# Designing an antibody against an Entamoeba Ras family protein

The target was a Ras family protein from Entamoeba: MPDEKTYLLRSKLVGYTDSYDLYELFTGKLIPESQGCDYENFEFLIFDRKIICQVNATLHIEQCISNPSSIRGFQILFCIYDVNDKESIQFLKVQIPFIHQKCQLTKIVVIGITDGSESSVVTEQDIIEMTLNYKFYHLKLNANDNKKEMLQKYCLGYLLQNDSEFKVFYDTHIQEVNKSYGGLKSIEPHKRSKVKSCVIV

The starting antibody Fv was: VH: EVKLEESGAELVRPGASVTLSCAASGYGSTSSRIHWVKQPPVGGLEWIGTLIKTFRSTAYNQNFKGRATLTADKSSSTAYMELRSLTSEDSAVYYCTRRLYHPGPGGSGGVMGYWGQGTSVTVSS VL: DIQMTQSPSSLSASLGGKVTITCQSSQDVRELNGWYQHKPGKGPRLLIHYTSYRAPDIPSRFSGSGSGRDYSFSISNLEPEDTATYYCLQRRQRPWTFGAGTKLELK

All structures and effects here were predicted by computer rather than measured, and real binding may differ.

## Around the target's Asp82 and Asp18

The first candidate changed HC arginine 33 to glutamine and was predicted to enhance affinity. (HC and LC mark the antibody's heavy and light chains, each numbered sequentially; unmarked residues are the target's.) Glutamine kept a hydrogen bond to Thr17 but gave up packing there and salt bridges to Asp82 and Asp85, so the contacts did not explain the gain. This became the working design.

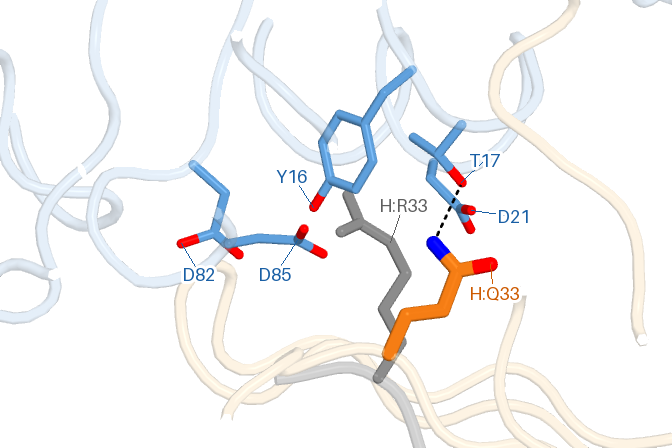
HC arginine 33 (gray) to glutamine (orange), with the target's Thr17, Asp82 and Asp85 (blue). Throughout, dashed lines are the polar contacts of just the one model drawn; the description keeps to bonds found in a majority of the models.

With LC tryptophan 96 to arginine, the modelled binder gripped the target far better. Tryptophan had made no lasting contact, whereas arginine formed a salt bridge with Asp18, probably suiting this acidic loop. Backbone hydrogen bonds also appeared from HC Ser108 to Glu62 and LC Arg91 to Tyr20. The edit was kept.

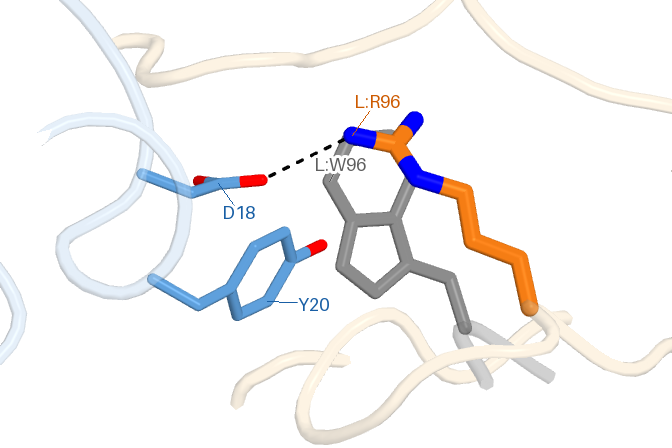
LC tryptophan 96 to arginine, beside Asp18 and Tyr20.

## HC CDR3 and the target's Glu87

HC tyrosine 101 to proline seemed to leave predicted affinity intact. Tyrosine had rested against Glu87 and Phe91, while proline reached only Glu87, suggesting that the aromatic ring was dispensable. The working design stayed unchanged.

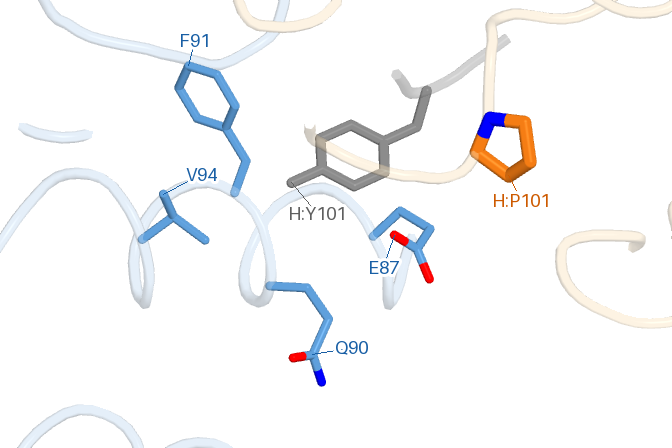
HC tyrosine 101 to proline, near Glu87 and Phe91.

The next candidate combined HC lysine 53 to arginine, HC arginine 99 to asparagine, LC leucine 32 to methionine and LC arginine 92 to lysine, and its computed effect on binding was neutral. HC Asn99 lost arginine's salt bridges to Asp85 and Glu87, but HC Tyr101 gained a hydrogen bond to Asp85, and LC Met32 reached Gln63 as well as His60. The other two positions only grazed the target. Gains may have offset losses, and none of the edits was kept.

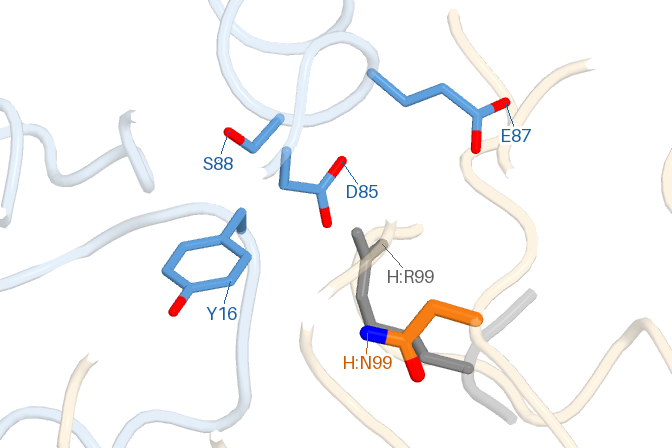
HC arginine 99 to asparagine, with Tyr16, Asp85 and Glu87.

## HC CDR2 and the target's Asp115

HC arginine 56 to serine was predicted to preserve affinity. Arginine had hydrogen-bonded to Asn142 and the Asp115 backbone and leaned on Asn144. Serine held no stable contact, although HC Thr54 now touched Asp115. The edit was set aside.

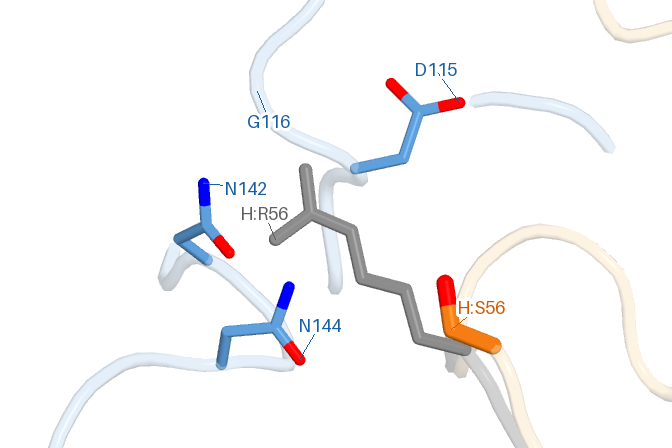
HC arginine 56 to serine, near Asp115, Asn142 and Asn144.

With HC arginine 56 to isoleucine, the modelled grip was also about the same. Isoleucine lay against Asp115 and Ala143 without hydrogen bonds. Arginine stayed, though the tolerance for both polar and nonpolar replacements suggested that its bonds added little.

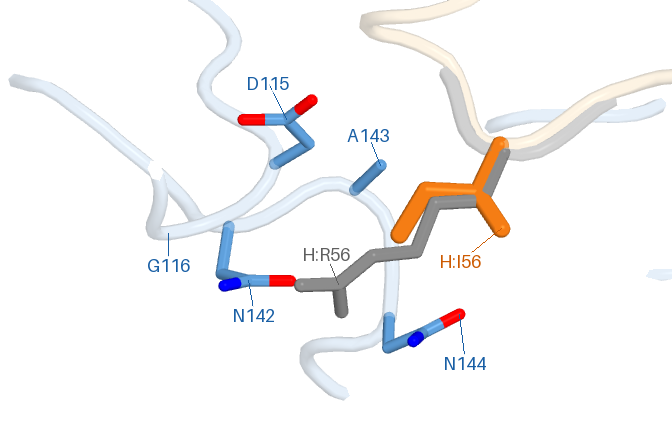
HC arginine 56 to isoleucine, near Asp115 and Ala143.

## The CDR3 loops and their neighbours

LC arginine 94 to glutamine appeared to diminish predicted affinity sharply. Arginine had lain against Tyr20 and formed salt bridges with Asp21 and Glu24 on a target helix. The shorter, neutral glutamine kept none of this, and the backbone bonds gained alongside LC Arg96 vanished. Charge and reach probably both mattered, and arginine was retained.

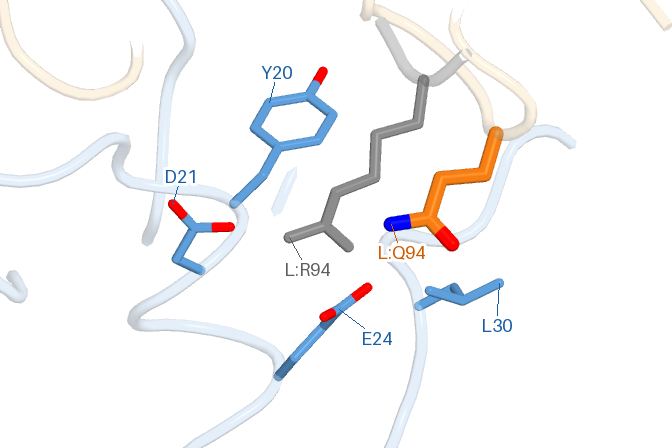
LC arginine 94 to glutamine, facing Tyr20, Asp21 and Glu24.

For HC proline 103 to leucine, together with LC glutamine 27 to serine, LC glutamate 31 to asparagine and LC arginine 92 to serine, the computed effect on binding was favorable. Proline had made no stable contact, but leucine settled against Gln90, Phe91 and Val94, a partly hydrophobic helix face, and its backbone hydrogen-bonded to Gln95. The edited LC positions made little or no contact before or after.

Elsewhere, HC Tyr27 and HC Thr30 gained hydrogen bonds, while HC Ser108 lost its bond to Glu62. Leucine offered a plausible explanation, but it was never tested alone. All four edits entered the working design.

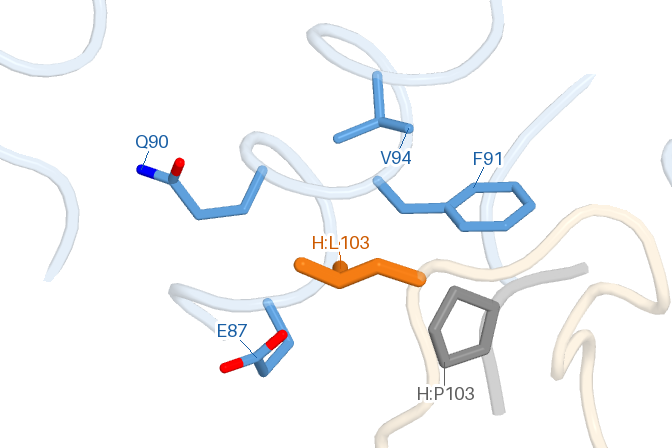
HC proline 103 to leucine, with Gln90, Phe91 and Val94.

LC serine 92 to aspartate came out as affinity-preserving in the prediction. Serine had only brushed Tyr20 and His60. Aspartate hydrogen-bonded to His60 through both side chain and backbone, but LC Arg91 lost its own bond to that histidine, perhaps an even trade. Serine stayed.

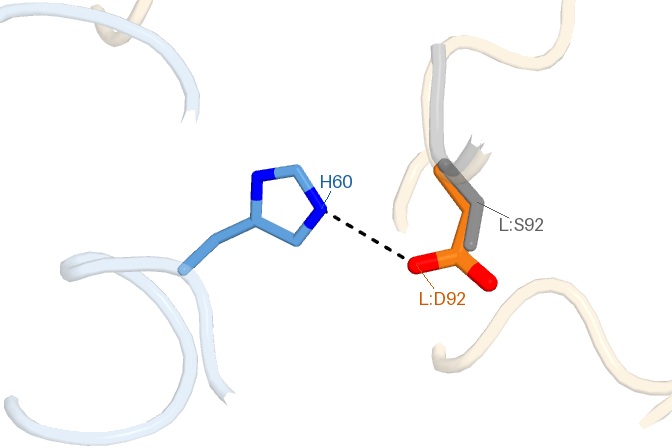
LC serine 92 to aspartate, beside His60.

With HC serine 31 to aspartate, HC arginine 99 to asparagine, LC tyrosine 50 to aspartate and LC arginine 94 to histidine, the binder was expected to grip far worse. It could not be placed reliably, so its new contacts were unknown. Previously, HC Ser31 and HC Arg99 had engaged Asp85, LC Tyr50 had touched Glu62, Gln63 and Ser66, and LC Arg94 had paired with Asp21 and Glu24. Adding acids and removing arginines probably suited this acidic surface poorly, though no single edit could be blamed. All were dropped.

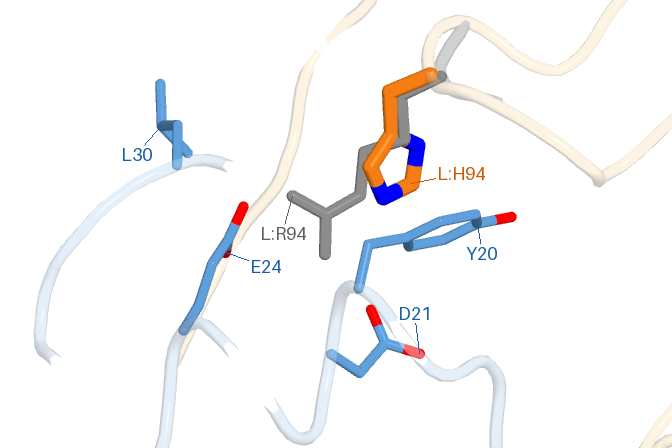
LC arginine 94 to histidine, overlaid on the working design's pose near Tyr20, Asp21 and Glu24.

LC serine 92 to alanine seemed to leave computed affinity unchanged. Like serine, alanine only skimmed Tyr20 and His60, so the hydroxyl apparently mattered little, even though LC Arg30 lost a hydrogen bond to the Thr58 backbone. The edit was not adopted.

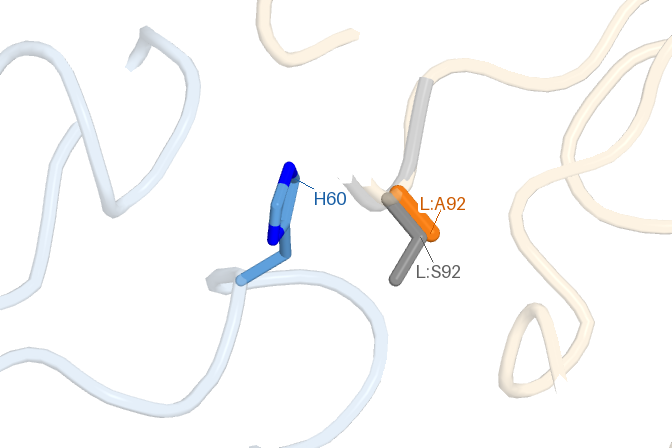
LC serine 92 to alanine, beside His60.

## HC CDR2 and the target's Ile113

The predicted effect of HC phenylalanine 55 to proline was strongly unfavorable. Phenylalanine had nestled among Tyr16, Thr17, Asp21, Leu22, Leu25 and Ile113, whereas proline touched only Leu25, Ile113 and Ala143. Contacts in HC CDR1 also shifted. Proline probably underfilled this largely hydrophobic pocket and may have distorted the loop, so phenylalanine remained.

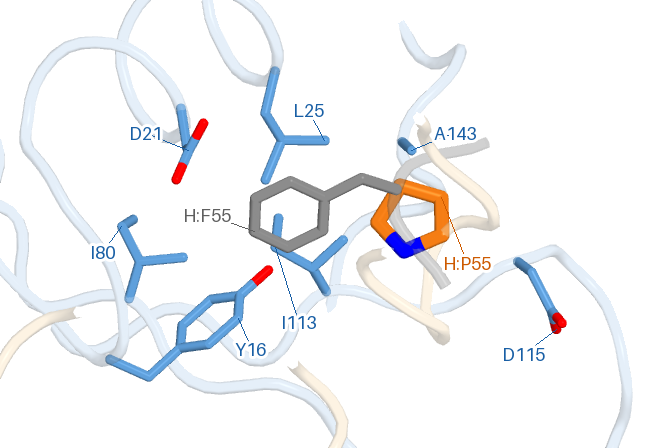
HC phenylalanine 55 to proline, among Tyr16, Leu25, Ile113 and Ala143.

HC threonine 54 to leucine was predicted to lower affinity greatly. Leucine still pressed against Asp82, Ile113 and Thr114 and added Asp115, but lacked the hydroxyl to make threonine's hydrogen bonds to Asp82 and Asn84. HC Ser31 and HC Tyr27 also lost bonds to Asp85 and Glu87, respectively. Extra bulk apparently could not replace a polar fit, and the edit was discarded.

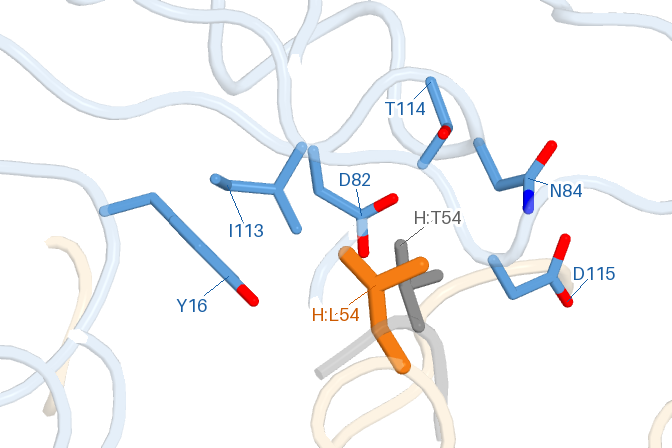
HC threonine 54 to leucine, with Asp82, Asn84 and Ile113.

## Along HC CDR3

With HC tyrosine 101 to phenylalanine, the modelled binder held on about as well. Both rings rested on Glu87, suggesting that the hydroxyl was unnecessary. Tyrosine stayed.

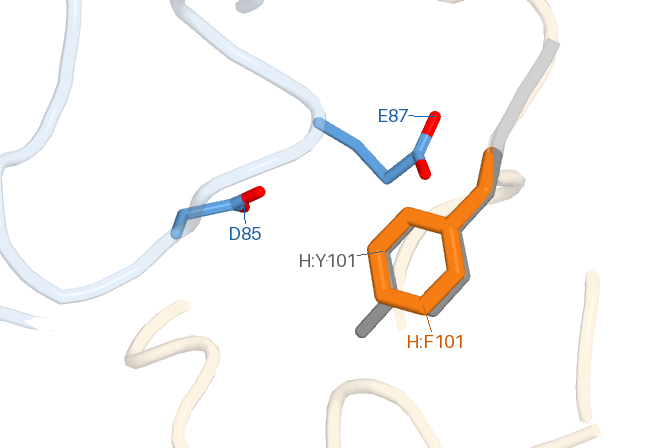
HC tyrosine 101 to phenylalanine, near Asp85 and Glu87.

HC serine 108 to asparagine appeared to leave predicted affinity intact. Serine had lightly touched Tyr16, Glu62 and Phe91. Asparagine sat more firmly against Phe91, but HC Gln33 lost its hydrogen bond to Thr17, possibly cancelling any benefit. The edit was not carried forward.

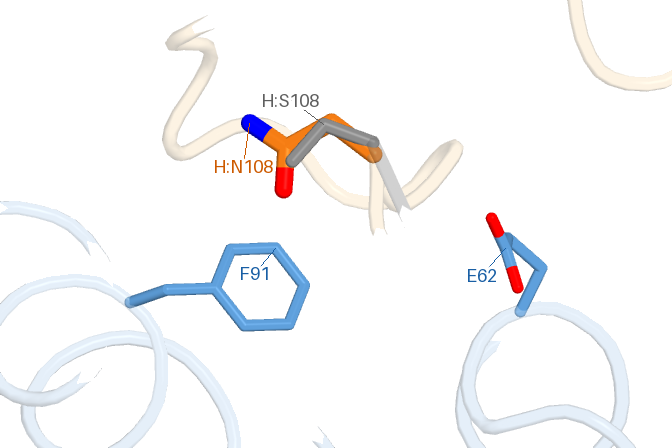
HC serine 108 to asparagine, near Glu62 and Phe91.

## The interface as a whole

The best design carried HC Gln33, HC Leu103, LC Ser27, LC Asn31, LC Ser92 and LC Arg96, and was predicted to bind far better than the start.

Its sequence was: VH: EVKLEESGAELVRPGASVTLSCAASGYGSTSSQIHWVKQPPVGGLEWIGTLIKTFRSTAYNQNFKGRATLTADKSSSTAYMELRSLTSEDSAVYYCTRRLYHLGPGGSGGVMGYWGQGTSVTVSS VL: DIQMTQSPSSLSASLGGKVTITCQSSSDVRNLNGWYQHKPGKGPRLLIHYTSYRAPDIPSRFSGSGSGRDYSFSISNLEPEDTATYYCLQRSQRPRTFGAGTKLELK

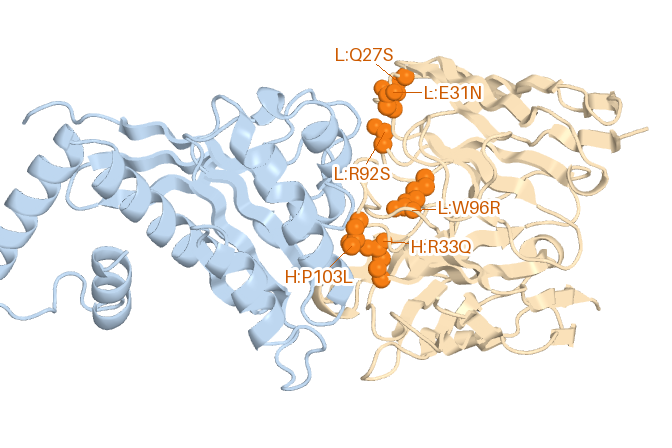
The final complex, with the target pale blue, the binder pale orange and side chains that differ from the start as orange spheres.

The predictions favored long, positive side chains in LC CDR3, with LC Arg94 facing Asp21 and Glu24 and LC Arg96 facing Asp18. They also favored a large hydrophobic ring at HC 55 and a small hydrogen-bonding residue at HC 54. Leucine at HC 103 may have helped too. Arginine was not preferred everywhere, since glutamine did better at HC 33, while HC 56, HC 101, HC 108 and LC 92 tolerated the replacements tried. The edits to avoid were those that neutralized LC 94, put proline at HC 55 or made HC 54 bulky and nonpolar, and probably those that placed new acids beside the target's own.